# Binder substitutions against a bacterial carboxymuconolactone decarboxylase-like domain-containing protein

Target sequence: MAKSLEDQKKDRARIQNLYFDGLQGEKVFDLWKSFDPELALDLTHFVSGNMYSREKISHKTRQLITISALTAMEKTEELRVHIYGALNVGCKPDEIAEVIFQMFTYCGAPAVNSGLKALRSVLNERGLNLTHDE

Starting minibinder sequence: SKNSYYYDPDDPLTEEDLEEVLDQIVPDLAYEVLGGPPEKFKDEPYGKKVMEVLRENKAKSMELFKETGGKIMDFPMNVDDVVEEAKKR

Folding the sequences together gives this model.
């Protein structure tokens, strides 16, 4: 059965806390809401409440997949958000770096360089170094 | 003043909704910390410590939510926080 709106709202709250606890800056939801509040709710319920709440793969895996796609597309602002989320769910800095480096095979140096700079930026913001591990 | 980055106080949860949400966050974080379903680790000392940390933080989150009239939803522990706290016990 399709997920109810009430369940989507609860799963949105769960997912956004899991990934984005401690993240600073303009919330993408507030940007959407400033143009269309009803549509903003529909969009965040789909993205957080329906897509990221799925359990067929772990949260770690889901964030690493997302990081690879955003690296390849060179979407640096969104990439920083998902690097932050990956760290929150327990991905290690060297695992994230490995995923970014693997994009060299498909996208070459510019995309990888941008991805590594995004990773370094998030590590600096959180007070982590590149050798941080469990 | 510490809010979840994406919690919208203009569309708040009820206390009952929040408890349901936290009852799902706890096993989600436990899964990532333990590397599998928490039930698999229920009789292990480390698994018990992880669950203790998470349940204590749930109780703190519920109290903060009640005290602020639903304006603050905060479960301020990521995976690394849980690992560090469980190791201290």
């Amino acid at each position: 059965m399709a997920k109810s709106l009430e369940d989507q709202k609860k799963d949105r709250a769960r997912i956004q806390n899991l990934y984005f606890d401690g993240l600073q800056g303009e919330k993408v939801f507030d940007l959407w809401k400033s143009f269309d509040p009803e549509l903003a709710l529909d969009l965040t319920h789909f993205v957080s409440g329906n897509m990221y709440s799925r359990e067929k793969i772990s949260h770690k895996t889901r964030q690493l997949i997302t990081i690879s796609a955003l690296t390849a597309m060179e979407k640096t602002e969104e990439l920083r958000v998902h690097i932050y989320g990956a760290l929150n769910v327990g991905c290690k800095p060297d695992e994230i770096a490995e995923v970014i480096f693997q994009m060299f095979t498909y996208c070459g140096a510019p995309a990888v360089n941008s991805g590594l700079k995004a990773l370094r930026s998030v590590l600096n913001e959180r007070g982590l170094n590149l050798t941080h591990d469990e | 003043s510490k809010n979840s980055y994406y919690y919208d106080p203009d569309d708040p949860l009820t206390e009952e909704d929040l408890e349901e949400v936290l009852d799902q966050i706890v096993p989600d974080l436990a899964y990532e910390v333990l590397g599998g379903p928490p039930e698999k680790f229920k009789d292990e000392p480390y698994g018990k410590k992880v669950m203790e940390v998470l349940r204590e933080n749930k109780a703190k989150s519920m109290e903060l939510f009640k005290e602020t009239g639903g304006k603050i939803m905060d479960f301020p522990m990521n995976v690394d926080d849980v690992v560090e706290e469980a190791k201290k016990r």

All structures and outcomes here come from comparing computed predictions of the interface, and none is measured.

## 1. S4Q/Y5E

Q: In the starting binder, the first parent, loop residue Tyr5 rests against target Phe20, Leu23 and Lys27, while Ser4 grazes that lysine. What does S4Q/Y5E do?

A: Computed binding goes down, and the binder cannot be placed reliably. Glutamate probably suits this largely hydrophobic patch less than an aromatic ring does, though S4Q may contribute.

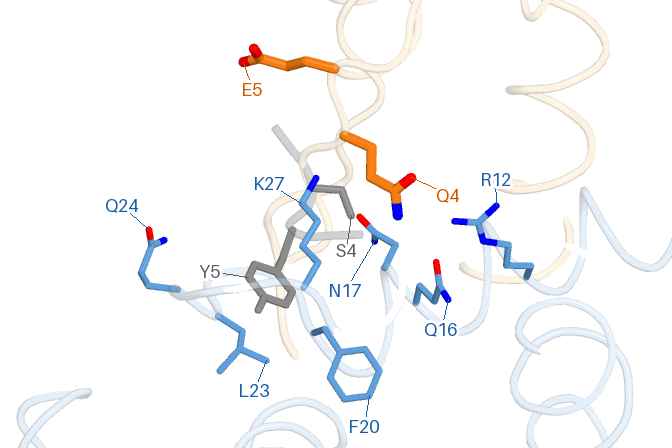
S4Q/Y5E is overlaid on the parent's pose near target Phe20, Leu23 and Lys27, with old side chains gray, new ones orange and target residues blue. Throughout, dashed lines are the polar contacts of just the one model drawn; a bond that most other predictions lack is treated as absent in the text.

## 2. I25M/F75I

Q: Ile25, in the binder's first helix, contacts target Arg14 and Asn17. The backbone of binder loop residue Phe75 hydrogen-bonds to the same asparagine. How does I25M/F75I fare?

A: It is predicted to be harmless but no improvement, so the parent stays. Met25 additionally reaches target Leu18, which binder Leu29 lets go, and Ile75 lies against target Asn17. Both positions remain hydrophobic, which may explain the tolerance.

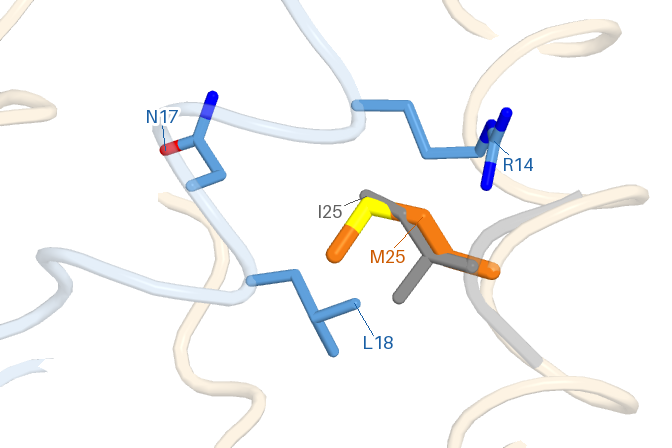
I25M is shown with target Arg14, Asn17 and Leu18.

## 3. Y6N/E20A

Q: Binder loop residue Tyr6 touches target Gln16, and Glu20 in the first helix forms a salt bridge with target Lys10. What follows from Y6N/E20A?

A: The result is a predicted loss, with no dependable binding geometry. Removing either the ring's packing surface or the polar partner for the lysine could be responsible.

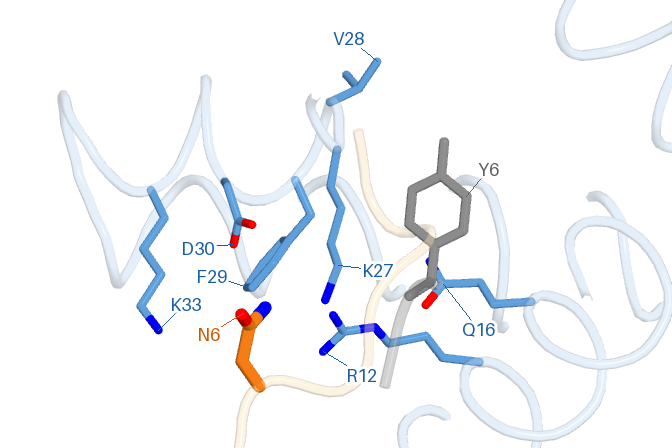
Y6N is overlaid on the parent's pose near target Arg12, Gln16 and Phe29.

## 4. L29F/F75Y

Q: Leu29 in the binder's first helix meets target Leu18, while Phe75 bonds to target Asn17 through its backbone. What is the effect of L29F/F75Y?

A: This design is inferior by the score, and its placement is uncertain. Both side chains grow, so crowding is possible, but no contacts are available to confirm it.

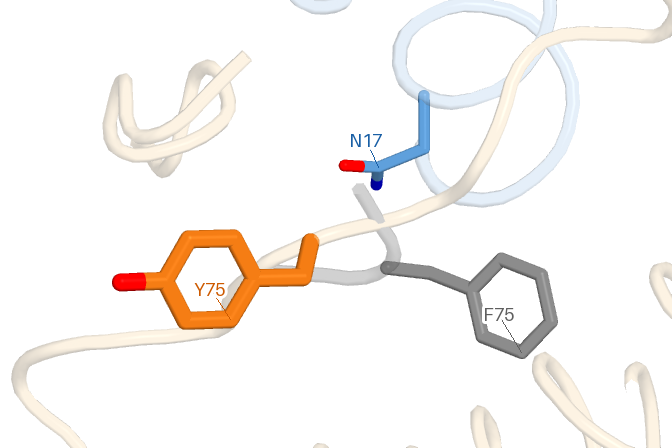
F75Y appears beside target Asn17.

## 5. D11W/F75T

Q: Binder loop residue Asp11 forms a salt bridge with target Lys9, and Phe75 has its backbone bond to target Asn17. How does D11W/F75T compare?

A: Computed binding falls sharply, and no trustworthy complex emerges. Tryptophan cannot supply the negative charge, and threonine removes much of a hydrophobic side chain; either may matter.

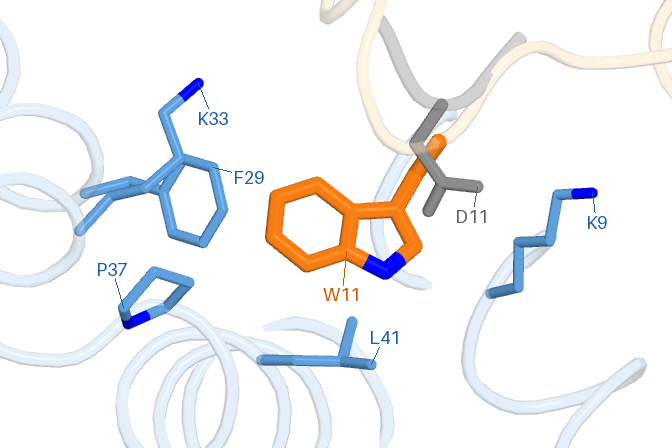
D11W is shown among target Lys9, Phe29, Lys33 and Leu41.

## 6. D11S/Q24V

Q: Binder Asp11 pairs with target Lys9, and Gln24 in the first helix hydrogen-bonds to target Arg14. What happens with D11S/Q24V?

A: The pair is predicted to be very harmful, leaving the binder's position unresolved. Serine lacks the charge and valine's side chain cannot hydrogen-bond, so links to this basic target helix are probably lost.

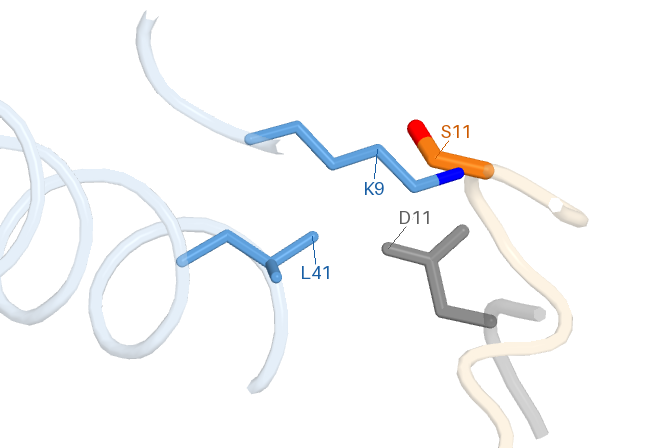
D11S is overlaid on the parent's pose beside target Lys9 and Leu41.

## 7. Y6F/L13E

Q: In the binder's opening loop, Tyr6 lies against target Gln16 and Leu13 against target Lys9. What does Y6F/L13E bring?

A: It brings a large predicted loss and no reliable arrangement. Glutamate might seem a natural partner for lysine, but leucine may be covering the lysine's hydrocarbon stem. The missing tyrosine hydroxyl could also count.

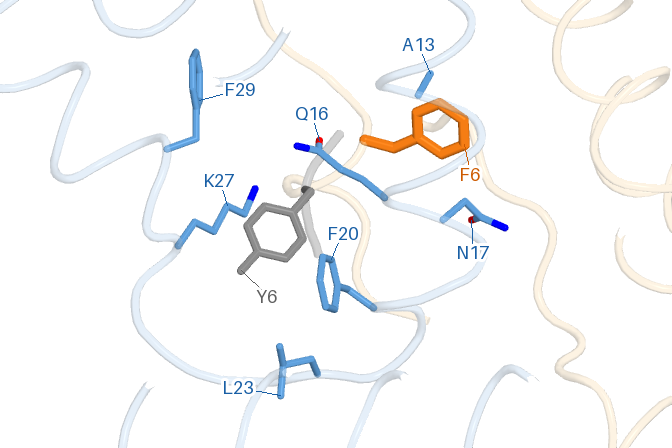
Y6F is overlaid on the parent's pose near target Ala13, Gln16 and Asn17.

## 8. D11E/P76G

Q: Binder Asp11 contacts only target Lys9, and binder loop residue Pro76 brushes target Asp21. How does D11E/P76G fare?

A: Computed binding goes up, and this design becomes the parent. Glu11 forms a salt bridge with target Arg12, hydrogen-bonds to His45 and touches Lys9 and Leu41. Binder Asp17 now pairs with target Lys9, while Gly76 makes only faint contact. The extra methylene at position 11 plausibly carries the charge to new partners, although its effect is not isolated.

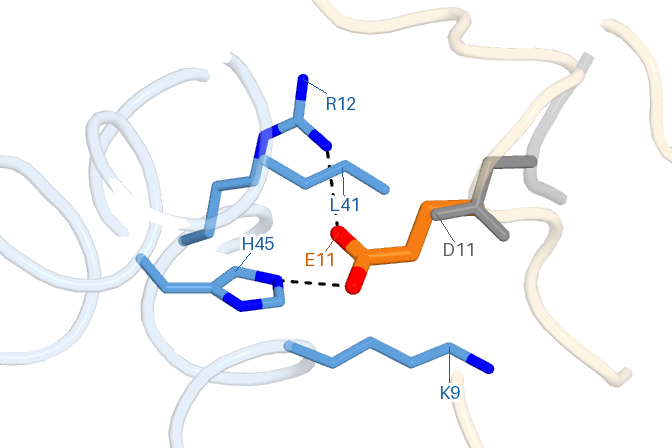
D11E is shown with target Lys9, Arg12, Leu41 and His45.

## 9. E11Y/M73L

Q: Binder Glu11 now bonds to target Arg12 and His45, and binder loop residue Met73 leans on target Asn17. What does E11Y/M73L do?

A: It is far inferior by the score, with no credible docking. A bulky, neutral tyrosine cannot keep the salt bridge, a likely cause, though M73L may add to it.

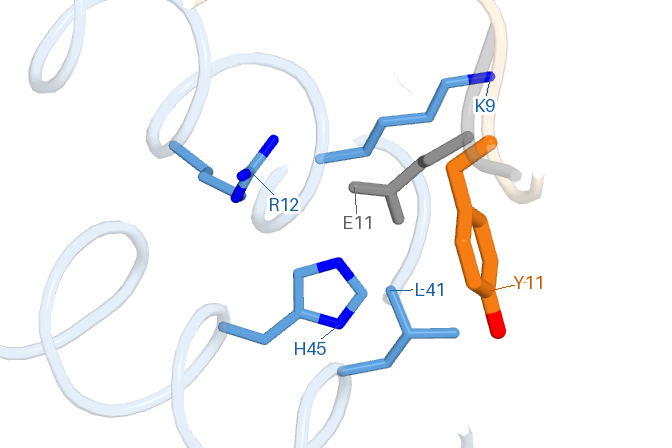
E11Y appears among target Lys9, Arg12, Leu41 and His45.

## 10. E20Q/D74S

Q: Binder Glu20 pairs with target Lys10, while binder loop residue Asp74 sits near target Asp21, another negative charge. What comes of E20Q/D74S?

A: A predicted gain makes this the new parent. Gln20 holds target Lys10 through a hydrogen bond, and both Ser74 and the Gly76 backbone bond to target Asp21. Relief of charge repulsion is a reasonable explanation, but the substitutions are not tested separately.

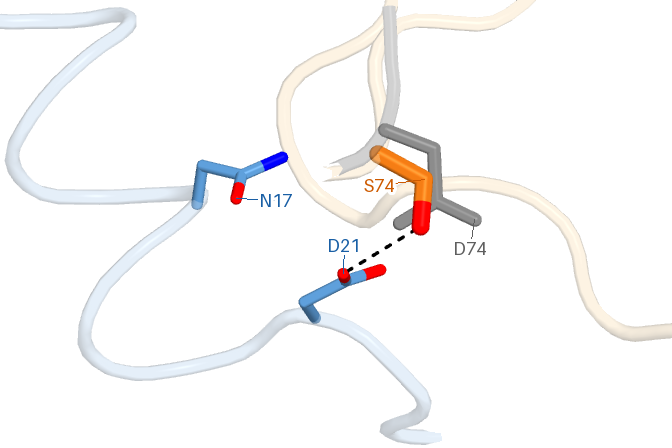
D74S is shown beside target Asn17 and Asp21.

## 11. E11Y/V21E

Q: Binder Glu11 engages target Arg12 and His45, and Val21 in the first helix nestles among target Lys10, Ala13 and Arg14. How does E11Y/V21E compare?

A: Computed binding drops steeply, and the pose is indeterminate. E11Y again accompanies a loss, which suggests that the glutamate matters. Burying a charge at position 21 may also be costly, despite the basic neighbors.

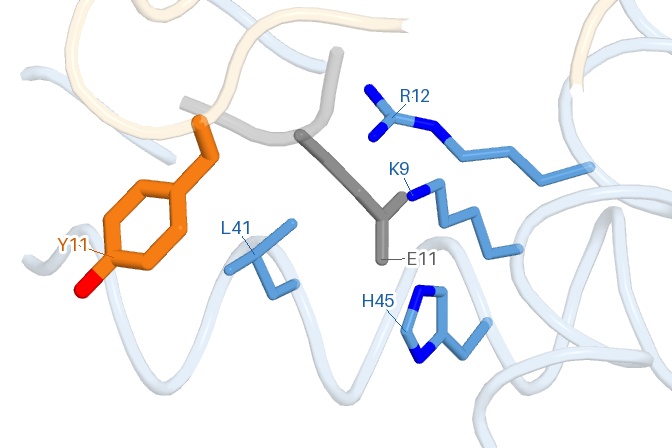
E11Y is overlaid on the parent's pose near target Lys9, Arg12, Leu41 and His45.

## 12. V21M/V79L

Q: Binder Val21 sits against target Lys10, Ala13 and Arg14. Val79, in the binder's third helix, shares a backbone hydrogen bond with target Asn88 and touches Val89 and Gly90. What about V21M/V79L?

A: This design is predicted to be strongly harmful, and no clear binding mode results. Both substitutions keep hydrophobic character, so shape may be the issue; methionine could be too long for the space beside target Ala13.

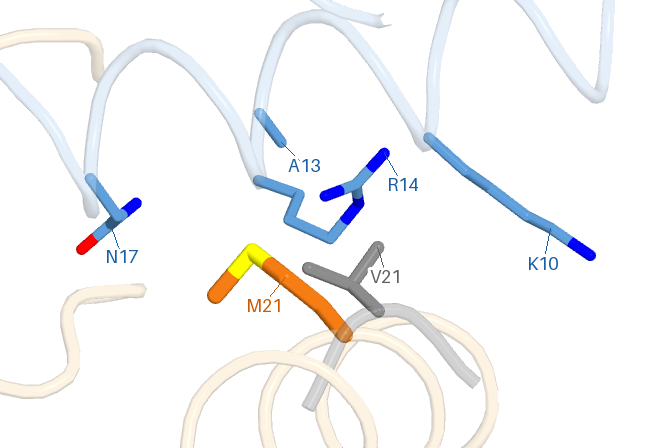
V21M is shown with target Lys10, Ala13, Arg14 and Asn17.

## 13. S74H/F75K

Q: Binder Ser74 hydrogen-bonds to target Asp21, and the Phe75 backbone to target Asn17 and Asp21. What is the effect of S74H/F75K?

A: The predicted loss is large. His74 bonds to target Asn17, but Lys75 makes no lasting contact, and the backbone bonds from binder Met73 and Gly76 disappear. The loop seems to shift, perhaps because a hydrophobic residue at position 75 supports its shape.

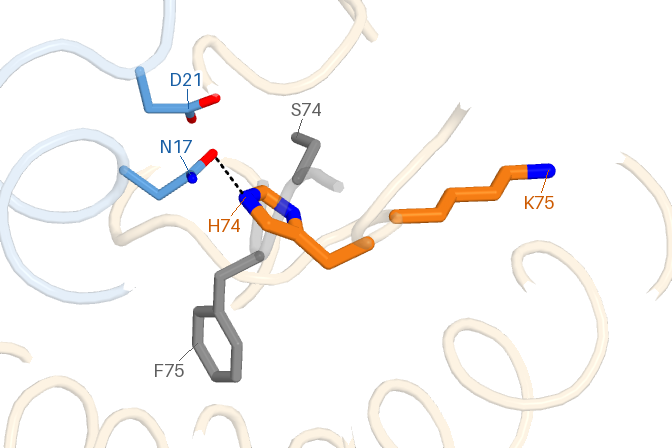
S74H/F75K appears next to target Asn17 and Asp21.

## 14. Q20E/I25S

Q: Binder Gln20 hydrogen-bonds to target Lys10, and Ile25 rests on target Arg14 and Asn17. How does Q20E/I25S fare?

A: By the score, it is inferior to the parent. Glu20 regains the salt bridge with target Lys10, but Ser25 scarcely reaches target Arg14. The restored charge pair apparently does not make up for the lost packing.

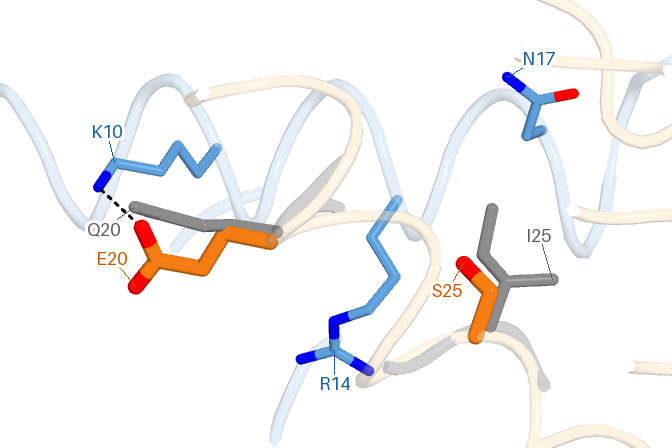
Q20E/I25S is shown with target Lys10, Arg14 and Asn17.

## 15. L18F/V79H

Q: The binder's own Leu18, in its first helix, has no stable target contact. Binder Val79 lies along target Asn88, Val89 and Gly90. What does L18F/V79H do?

A: Computed binding rises greatly, and this design becomes the parent. His79 keeps valine's contacts, and Phe18 stays off the target. Elsewhere, binder Asp17 gains a salt bridge with target Lys10, while binder Tyr5 leaves target Gln16, Phe20 and Leu23. These contacts do not explain so large a gain; altered packing within the binder is one possibility.

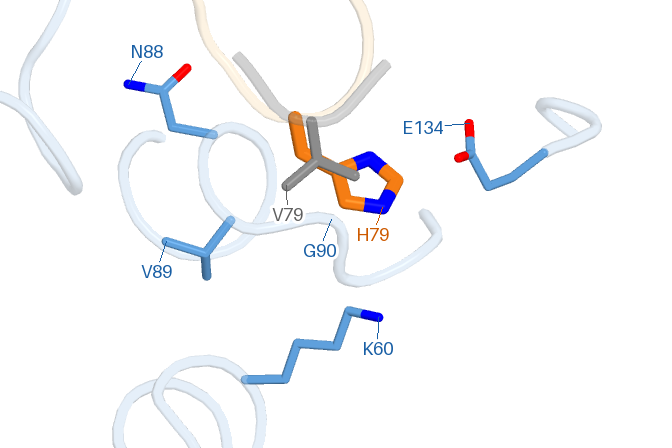
V79H is shown near target Lys60, Asn88, Val89 and Gly90.

## 16. D8E/Y31W

Q: Binder loop residue Asp8 forms a salt bridge with target Arg12, and Tyr31 in the first helix skims target Ser58. What follows from D8E/Y31W?

A: A heavy predicted loss follows. Glu8 ends up near the like-charged target Asp30, and Trp31 finds no steady partner. Binder Glu11 also gives up target Arg12 and His45, pairing with Lys9 instead. The longer acid may disturb the loop's whole polar network.

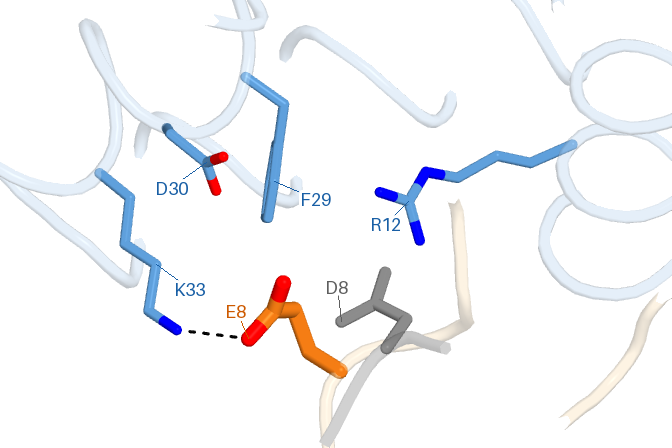
D8E appears among target Arg12, Phe29, Asp30 and Lys33.

## 17. N3S/S74D

Q: In this parent, binder loop residue Asn3 makes no consistent target contact, and Ser74 only grazes target Asn17. How does N3S/S74D compare?

A: It is markedly inferior by the score. The new residues make much the same contacts as the old, and binder Glu32 loses its packing against target His59, which hardly accounts for the drop. Renewed repulsion from target Asp21 would fit design 10, but is not seen here.

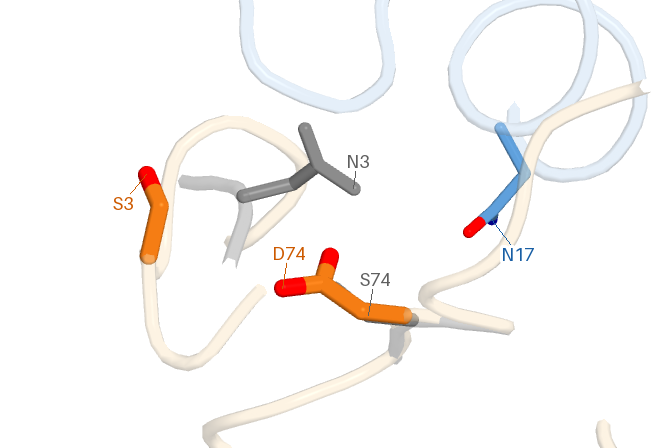
N3S/S74D is shown with target Asn17, the parent overlaid on the new pose.

## 18. D17E/D80N

Q: Asp17 in the binder's first helix pairs with target Lys10 but lies near target Glu6. Asp80 in the third helix has no regular target partner. What does D17E/D80N change?

A: Computed binding stays about level, and the parent is kept. Glu17 still touches target Lys10 but moves its salt bridge to Lys9, while Asn80 just reaches target Gly90. Exchanging one lysine for another may be an even trade.

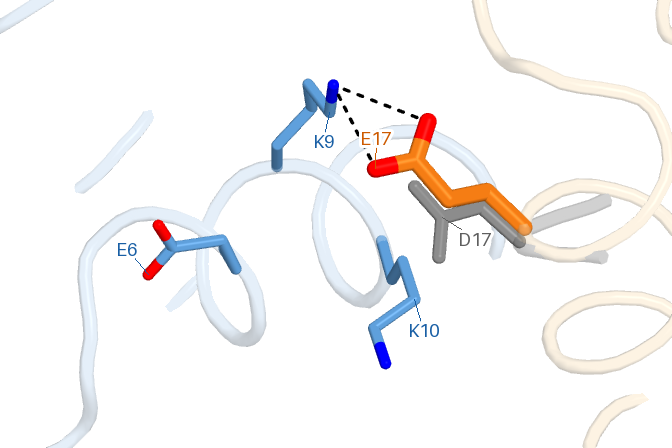
D17E is shown with target Glu6, Lys9 and Lys10.

## The best design

Design 15 ranks highest, with predicted binding far above that of the starting binder. It carries D11E/L18F/E20Q/D74S/P76G/V79H.

Final sequence: SKNSYYYDPDEPLTEEDFEQVLDQIVPDLAYEVLGGPPEKFKDEPYGKKVMEVLRENKAKSMELFKETGGKIMSFGMNHDDVVEEAKKR

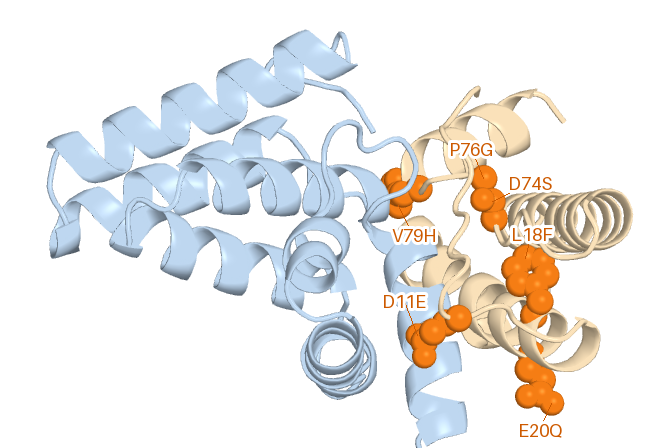
The whole final complex shows the target in pale blue, the binder in pale orange and the side chains that differ from the start as orange spheres.

## What this target wants from a binder

Because substitutions come in pairs, preferences at single positions are inferences. In the binder's opening loop, the predictions favor acids of particular lengths: Asp8 for target Arg12, and Glu11 for target Arg12 and His45. Binder Asp10 pairs with target Lys33, while Tyr6 and Leu13 supply packing.

Along the first helix, they favor a compact Val21 and a sizeable hydrophobic residue at position 25, either isoleucine or methionine. Around these, binder Asp17 and Gln20 engage target Lys10, binder Gln24 and Asp28 engage target Arg14, and binder Glu32 reaches target His59 and Lys60.

In the later loop, a small, neutral Ser74 and a hydrophobic residue at position 75 are favored, with backbone bonds to target Asn17. Binder His79, lying along target Asn88 to Gly90, gives the largest predicted gain together with Phe18.

The predictions argue against uncharged residues at binder position 11, acids at 13, 21 or 74, a longer acid at 8, and small polar or charged replacements at 25 and 75. Even conservative pairs such as V21M/V79L can lower computed binding sharply, so side-chain shape deserves as much attention as charge.